Researcher: What surface does this nanobody cover on its target, a bacterial HigA-family addiction module antidote protein?

The target sequence is: MVDRYPSGKIHRPPTHPGAILREDTLPELGLSVTAFARGIHASRQSVHKILAEKKGITPEMALKIGKFLGNGPTLWLKMQQAYDLYRAERAIADELETIDACRGQ

The starting nanobody is: QVQLVESGGGLVQAGDSLRLSCAASGRYTWIYDRGWFRQALGKEREFVAVISWDGDITYYTDSVKGRFTISRDNAKNTVYLQMNSLKPEDTAVYYCARPNGLSGYRSLLSGEYAYWGQGTQVTVSS

Predicted complex (target, then binder):
């Protein structure tokens, strides 16, 4: 085995971007779920799932949220990616142990 | 509850260095940009430097470029301002600030900063 894949560097999952929206962003701006959903042209159900951390933020959704809030899509995408990577790493940990790095000697 | 606490100020001589620290509290302060501002006696508060939430982008006012360096340590939820080659003109109260929203890396957003520390005095004698 060439190198072990680093794991367990953080023993808790990265924050889901839905938690940021629910607990920080929407309250800070005084936005209701209804107003937010209208602003980003999404259904209340879709927004509720994101805020409940049941649904991820896609690139299209990140663009809508970023435009509406004025902070662009990058923060939302980076957070979603970190969350997804953490979960994927745990989900395929055993398989990752069987993949060898392709590098020189 | 967001609180910002500056430290590291003091009295130094021209040419000396100082490092200011801004410790932040609050659950999600790490996802915001953080800026340094300063206010000399009898003058308006002015922008000094800002660093993006992920550390990738920094921006400085012209008078401090090449002398000051902003950085952040997310593990400590702390932002630093390394001030080298200090001049008497750098004498001011230095404030750490966090913006209202998740946005912006530029000095023109200073009017949108909602959370401010109490400030730390930097005095540079000739």
């Amino acid at each position: 085995m060439v190198d072990r894949y680093p794991s367990g560097k953080i023993h808790r999952p990265p924050t889901h971007p839905g938690a940021i929206l629910r607990e920080d962003t929407l309250p800070e701006l005084g936005l209701s779920v209804t107003a937010f959903a209208r602003g980003i042209h999404a259904s209340r159900q879709s927004v509720h799932k994101i805020l409940a951390e049941k649904k991820g933020i896609t690139p299209e959704m990140a663009l809508k949220i970023g435009k509406f809030l004025g902070n662009g899509p990058t923060l939302w995408l980076k957070m979603q990616q970190a969350y997804d990577l953490y979960r994927a790493e745990r989900a395929i940990a055993d398989e990752l142990e069987t993949i060898d790095a392709c590098r020189g000697q | 509850q967001v609180q910002l606490v500056e430290s590291g100020g003091g009295l130094v001589q021209a040419g000396d260095s100082l490092r200011l620290s801004c410790a932040a509290s609050g659950r999600y302060t790490w996802i915001y940009d953080r800026g340094w501002f300063r206010q000399a006696l009898g003058k308006e508060r002015e922008f000094v430097a800002v660093i993006s939430w992920d550390g990738d982008i920094t921006y400085y006012t012209d008078s401090v470029k090449g002398r000051f360096t902003i950085s952040r340590d997310n593990a400590k939820n702390t932002v630093y301002l390394q001030m080298n080659s200090l001049k008497p003109e750098d004498t001011a109260v230095y404030y750490c600030a966090r913006p209202n929203g998740l946005s912006g890396y530029r000095s023109l957003l200073s009017g949108e900063y909602a959370y401010w520390g109490q400030g730390t005095q930097v005095t540079v004698s000739s």

Modeller: It covers a mostly helical patch with an acidic side, Glu23, Asp24 and Glu28, and a hydrophobic side that includes Ile20, Leu75, Trp76 and Met79, next to Lys78. Numbering is sequential along each chain, with no antibody scheme. Every structure here is computed, so each effect on binding is a prediction rather than a measurement.

Researcher: With the starting design as the incumbent, what do D56A in CDR2 and N100R and S103R in CDR3 do?

Modeller: The modelled interaction gets stronger, and this mutant becomes the incumbent. Binder Asn100 and Ser103 only graze the target, whereas Arg100 hydrogen-bonds to the backbone of target Glu28 and Arg103 rests against target Gly70. Ala56 gives up a salt bridge to target Lys78, as does binder Asp54. Long, positive side chains may suit this acidic neighbourhood, though no single replacement can take the credit.

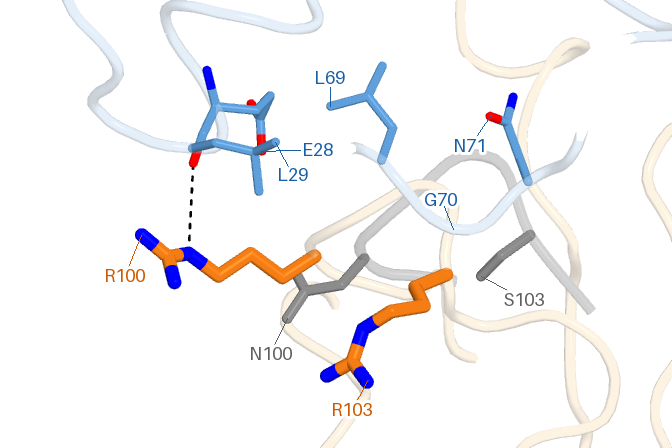
S103R and N100R near target Glu28, Gly70 and Asn71, with old side chains gray, new ones orange and target residues blue. The close-ups each come from a single predicted structure, whose polar contacts are dashed; some don't hold up in repeat predictions, and the text doesn't count them.

Researcher: What about R103G and R106P, both in CDR3?

Modeller: That mutant is a poorer predicted binder. Gly103 loses the arginine's contact with target Gly70, while binder position 106 has no steady contact either way. The nanobody shifts, and its Trp30 leaves target Leu75 and Met79. Flexible glycine and rigid proline could both reshape the loop.

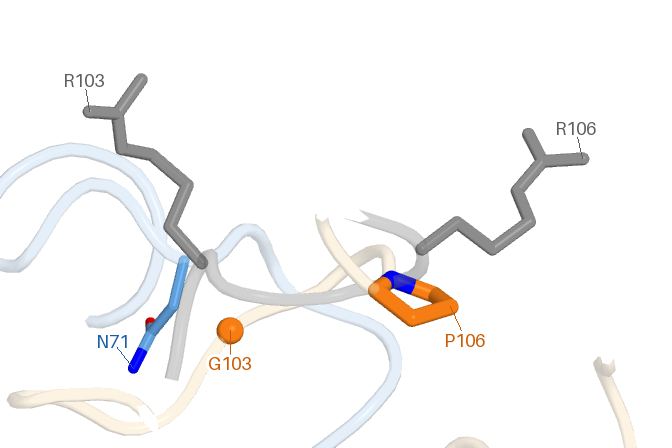
R103G and R106P near target Asn71, with the old binder laid onto the new pose.

Researcher: And W30Y and Y32N in CDR1, with D54Q in CDR2?

Modeller: It is expected to be a much weaker binder, and it cannot be placed reliably on the target. In the incumbent, Trp30 covers target Leu75 and Met79, Tyr32 hydrogen-bonds to target Asp24, and Asp54 only brushes target Lys78. The smaller CDR1 side chains may fall short of their partners.

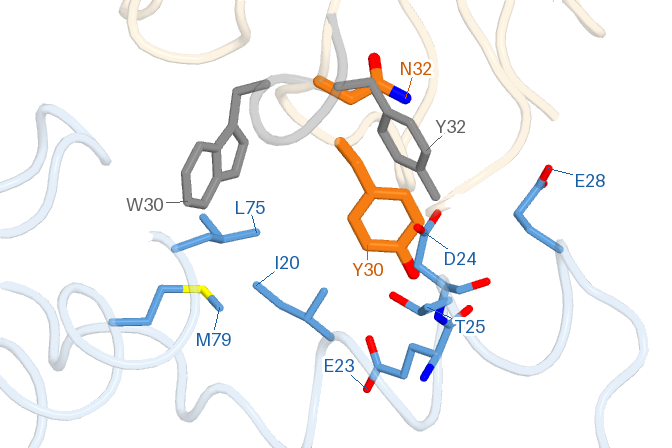
W30Y and Y32N laid onto the earlier pose, near target Asp24, Leu75 and Met79.

Researcher: How does Y28I in CDR1 fare alongside R100W and R103F?

Modeller: The modelled interaction gets much weaker, with no dependable pose. Binder Tyr28 lies across target Thr15, Ile20, Glu23 and Asp24, and isoleucine cannot reproduce its hydrogen bond to Glu23. The CDR3 replacements also remove positive charge near target Glu28, which may add to the cost.

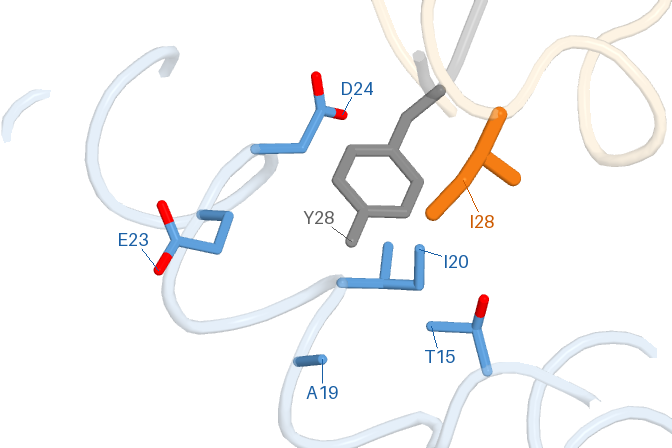
Y28I beside target Thr15, Ile20, Glu23 and Asp24.

Researcher: What happens with D54E, plus L102I and R103W in CDR3?

Modeller: The result is a poorer predicted binder. Glu54 stays marginal to target Lys78, and Ile102 keeps leucine's contact with target Trp76 but loses Asn71. Position 103 trades target Gly70 for Glu28, Leu29 and Leu69. In the shifted pose, binder Arg100 gains a salt bridge to target Glu28, but binder Arg98 and Tyr115 lose their polar links to it, perhaps outweighing the gains.

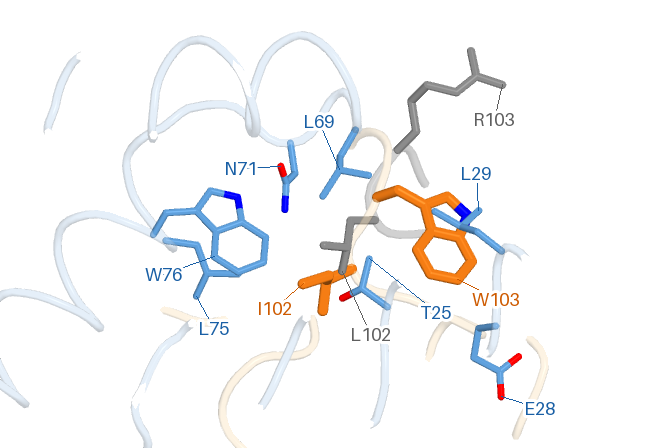
L102I and R103W among target Glu28, Leu29, Leu69 and Trp76.

Researcher: Suppose CDR3 carries R98L, R100S and R103Y?

Modeller: A much weaker binder is expected, and its placement is uncertain. The incumbent's Arg98 forms a salt bridge with target Glu28, its Arg100 bonds to that residue's backbone, and its Arg103 meets target Gly70. Removing all three charges probably spoils the match to this acidic surface.

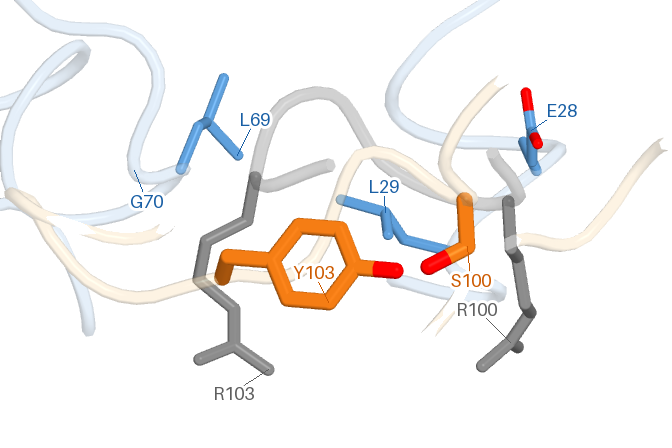
R103Y and R100S near target Glu28, Leu29, Leu69 and Gly70.

Researcher: What of I31V and Y32F in CDR1, with L102Y?

Modeller: This is a far poorer predicted binder, without a trustworthy pose. Valine shortens the side chain touching target Ile20 and Leu75, and phenylalanine lacks the hydroxyl for bonding to target Asp24. Tyrosine may also be too bulky where binder Leu102 meets target Asn71 and Trp76.

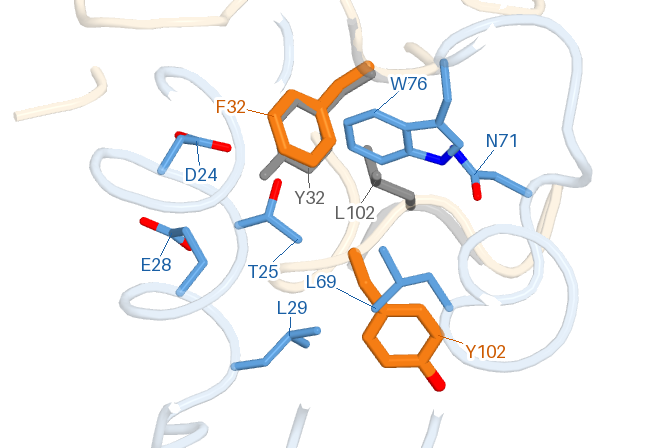
L102Y and Y32F laid onto the earlier pose, near target Asp24, Asn71 and Trp76.

Researcher: And I31S, with G101P and R103K in CDR3?

Modeller: The modelled interaction gets much weaker. Ser31 keeps target Leu75 but loses Ile20, and Lys103 loses target Gly70. Pro101 presses against target Glu28 and Leu29, where glycine makes little contact, but the pose moves and binder Leu102 leaves target Asn71 and Trp76. Lost hydrophobic burial is a plausible cause.

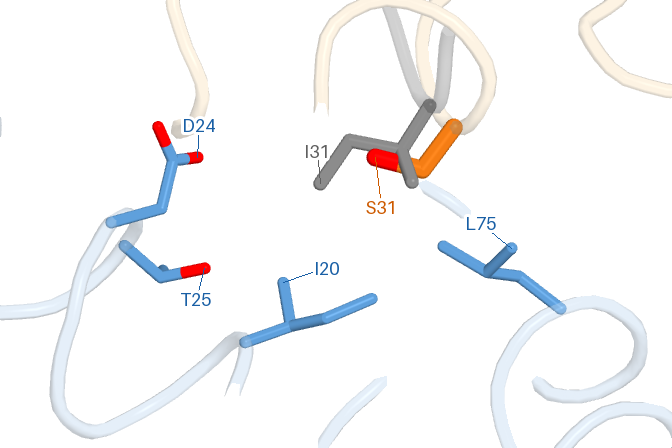
I31S near target Ile20, Asp24, Thr25 and Leu75.

Researcher: How about Y28V with L102F?

Modeller: That pair gives a far poorer predicted binder, with no reliable arrangement to inspect. Valine has neither tyrosine's broad ring to cover target Ile20 nor its hydroxyl for target Glu23. Phenylalanine might crowd leucine's place beside target Trp76, but the two effects cannot be separated.

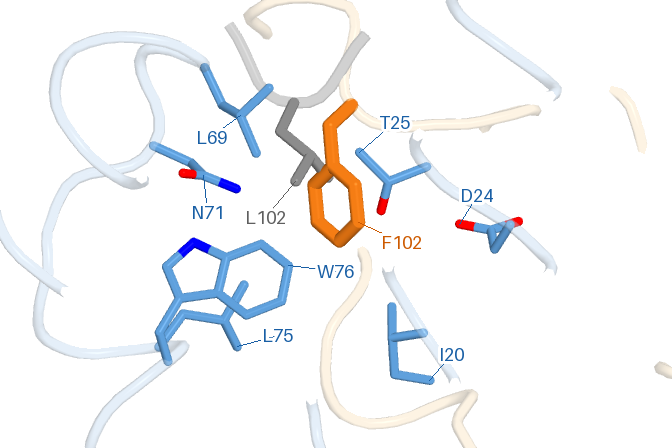
L102F near target Ile20, Asn71, Leu75 and Trp76.

Researcher: And Y28W, D54Y and L102D?

Modeller: This mutant is expected to be a much weaker binder, and its pose is unresolved. Tryptophan drops the hydroxyl facing target Glu23, while aspartate puts a charge where leucine lies against target Trp76, a likely penalty. Tyr54 replaces a residue with little contact to lose.

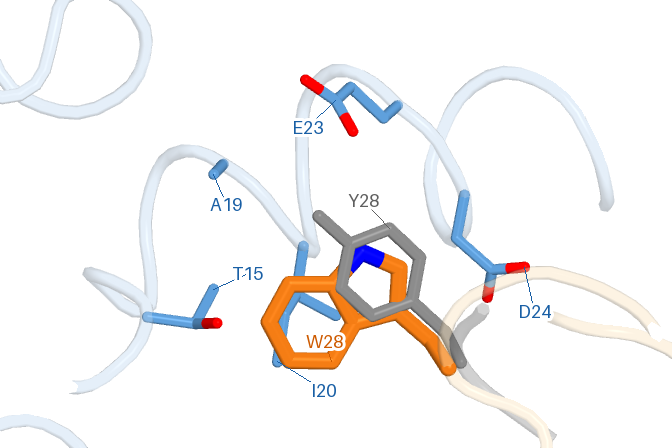
Y28W laid onto the earlier pose, beside target Ile20, Glu23 and Asp24.

Researcher: What do D33S in CDR1 and L108I in CDR3 do?

Modeller: They make a better predicted binder, which becomes the incumbent. Neither position touches the target steadily before or after, and binder Tyr28 even loses target Thr15. The contacts do not explain this gain.

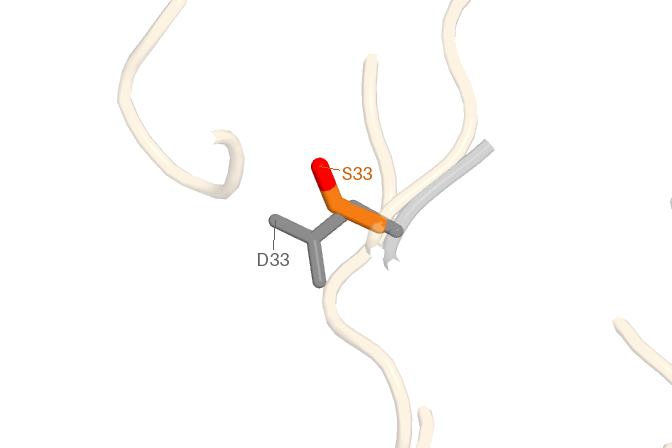
D33S, with no target residue close enough to draw.

Researcher: What follows from R27Y in CDR1, with R100I and G101L?

Modeller: The modelled interaction gets much weaker, leaving no credible pose. Tyrosine cannot replace binder Arg27's salt bridge with target Glu23. In this incumbent, Arg100 and Gly101 only skim the target around Leu29, so lost charge or a crowded loop may matter more there than lost contacts.

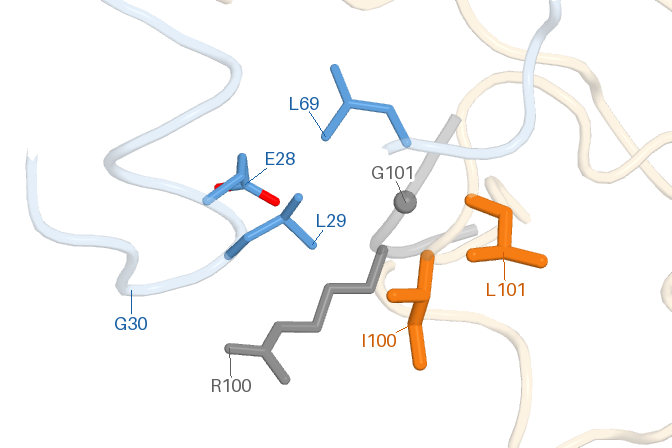
R100I and G101L laid onto the earlier pose, near target Glu28, Leu29 and Leu69.

Researcher: And Y28H and W30I, with W53L in CDR2?

Modeller: Expect a much weaker binder, whose position on the target is unclear. The incumbent's Tyr28 contacts target Ile20, Glu23 and Asp24, and both tryptophans touch target Leu75. Shrinking all three aromatic side chains probably leaves too much of that surface uncovered.

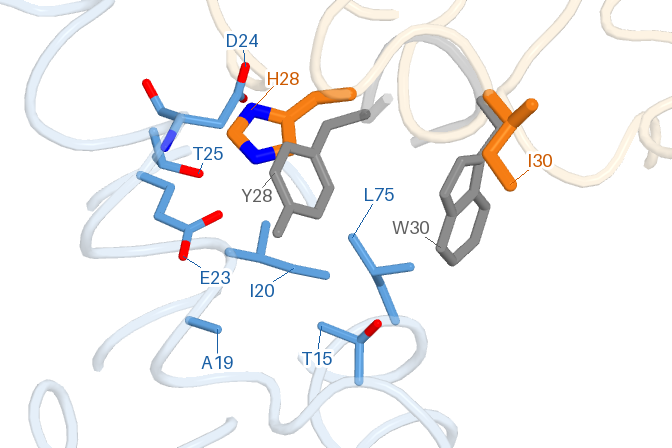
Y28H and W30I laid onto the earlier pose, near target Ile20, Glu23 and Leu75.

Researcher: How do T29S in CDR1 and R106G in CDR3 fare?

Modeller: The mutant is a far poorer predicted binder. Neither position has a steady target contact in either form, yet the pose shifts. Binder Tyr28 loses its hydrogen bond to target Glu23, and both it and binder Tyr32 lose their packing against target Asp24. An indirect effect on loop shape is possible.

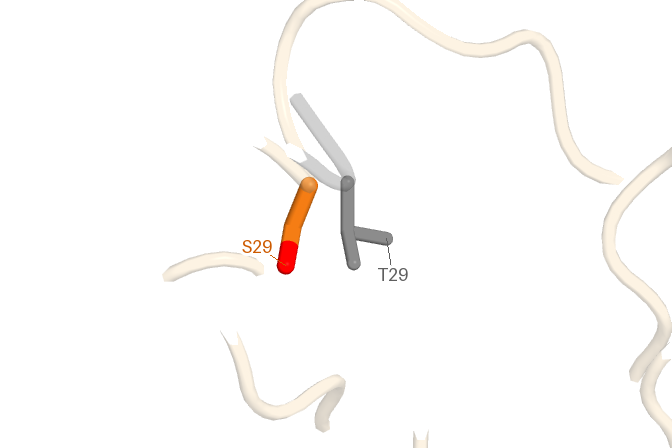
T29S, with the old binder laid onto the new pose and no target residue close enough to draw.

Researcher: What about Y28P and L102I, with Y115L at the end of CDR3?

Modeller: The modelled interaction gets much weaker. Pro28 retains target Ile20 but loses Glu23 and Asp24. Leu115 loses tyrosine's hydrogen bond to target Glu28, and binder Arg98 loses its salt bridge there as the nanobody moves. Ile102 keeps target Trp76 and adds Ile20 and a backbone hydrogen bond to Asn71, apparently too little to compensate.

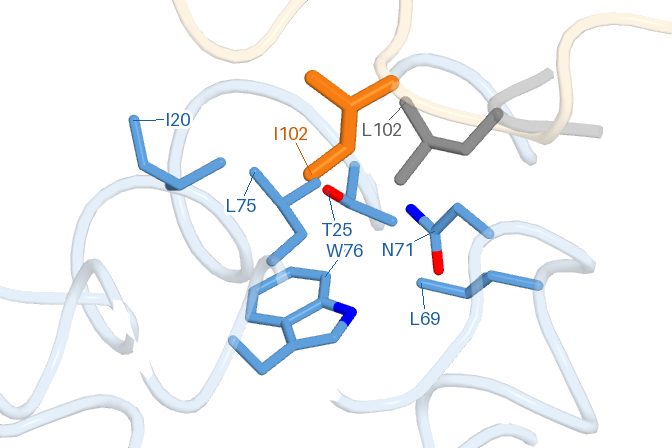
L102I near target Ile20, Asn71 and Trp76.

Researcher: And R27K and I31Y in CDR1, with Y115I?

Modeller: This one is expected to be a stronger binder and becomes the incumbent. Lys27 preserves the salt bridge to target Glu23, and Tyr31 extends isoleucine's coverage of target Ile20 and Leu75 to Thr15 and Met79. Ile115 loses the hydrogen bond to target Glu28. In the shifted pose, binder Trp30 leaves target Leu75 and Met79, while the backbone of binder Gly101 bonds to target Thr25 and Glu28. The ring at binder position 31 may fill the hydrophobic patch better, though its contribution is not isolated.

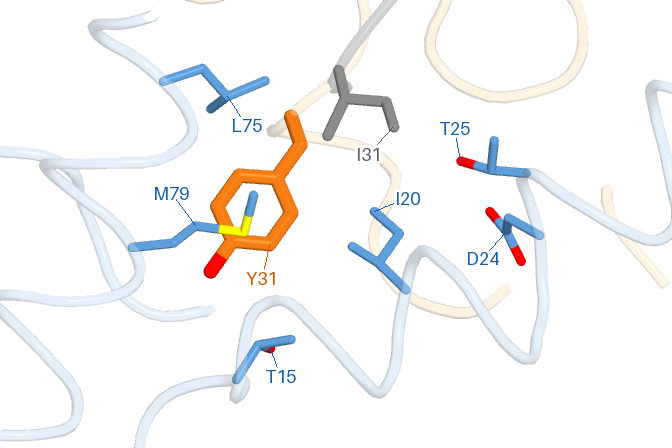
I31Y among target Thr15, Ile20, Leu75 and Met79.

Researcher: What do R100Y, G101Y and R106E do in CDR3?

Modeller: They yield a far poorer predicted binder. Tyr100 gains a hydrogen bond to target Glu28, but Tyr101 swaps glycine's backbone bonds for packing against target Glu28 and Leu29. Position 106 still has no steady contact. The pose changes and binder Arg98 loses its salt bridge, suggesting that the added bulk disturbs the loop's fit.

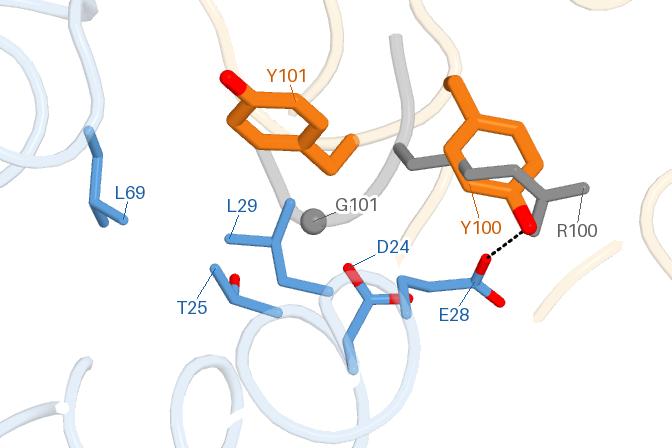
G101Y and R100Y near target Thr25, Glu28 and Leu29.

Researcher: And G104N with S110P, also in CDR3?

Modeller: The modelled interaction gets much weaker. Asn104 loses glycine's backbone-to-backbone hydrogen bond with target Leu69, while position 110 has no steady contact either way. As the pose shifts, binder Gly101 and Leu102 lose their backbone bonds to target Thr25, Glu28 and Asn71. Either replacement could disfavor the loop shape those bonds need.

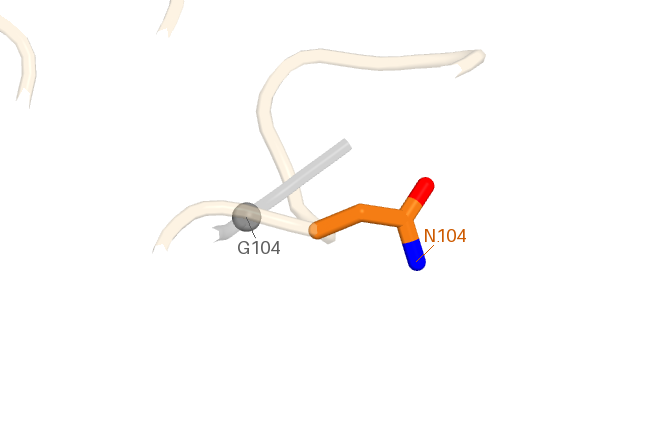
G104N, with the old binder laid onto the new pose and no target residue close enough to draw.

Researcher: Which design comes out best overall?

Modeller: The incumbent carrying R27K, I31Y, D33S, D56A, N100R, S103R, L108I and Y115I. It is a far better predicted binder than the start, with a confidently modelled interface.

Its sequence is: QVQLVESGGGLVQAGDSLRLSCAASGKYTWYYSRGWFRQALGKEREFVAVISWDGAITYYTDSVKGRFTISRDNAKNTVYLQMNSLKPEDTAVYYCARPRGLRGYRSILSGEYAIWGQGTQVTVSS

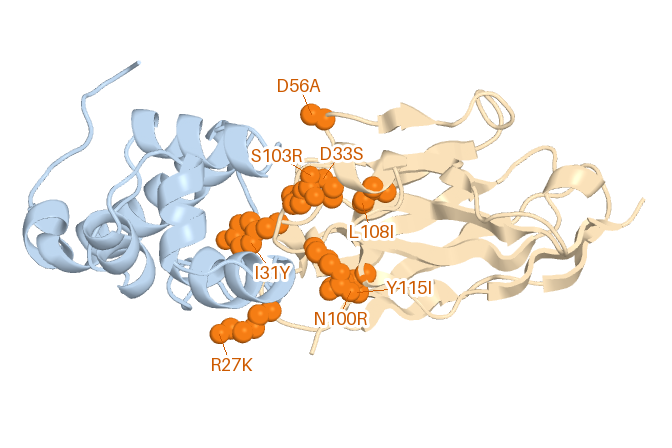
The final complex, with the target pale blue, the binder pale orange and side chains that differ from the start as orange spheres.

Researcher: So what does this target want from a binder?

Modeller: On the acidic side, the predictions favor positive charges and hydrogen-bond donors: lysine or arginine at binder position 27 and tyrosine at 28 for target Glu23, binder Tyr32 for target Asp24, and binder Arg98 for target Glu28. On the hydrophobic side, they favor the binder's aromatic Tyr31 and Trp53 and its aliphatic Leu102, which together cover target Ile20, Leu75, Trp76 and Met79. In CDR3, they favor arginines at 100 and 103 and glycines at 101 and 104, which probably let the backbone approach closely enough to bond.

They argue against stripping the positive charges, shrinking the interface aromatics, or putting bulk at binder position 101 and a ring or charge at 102. Those replacements come in combinations, so each warning is an inference. Loop residues without target contacts also need care, since replacing them can move predicted binding in either direction.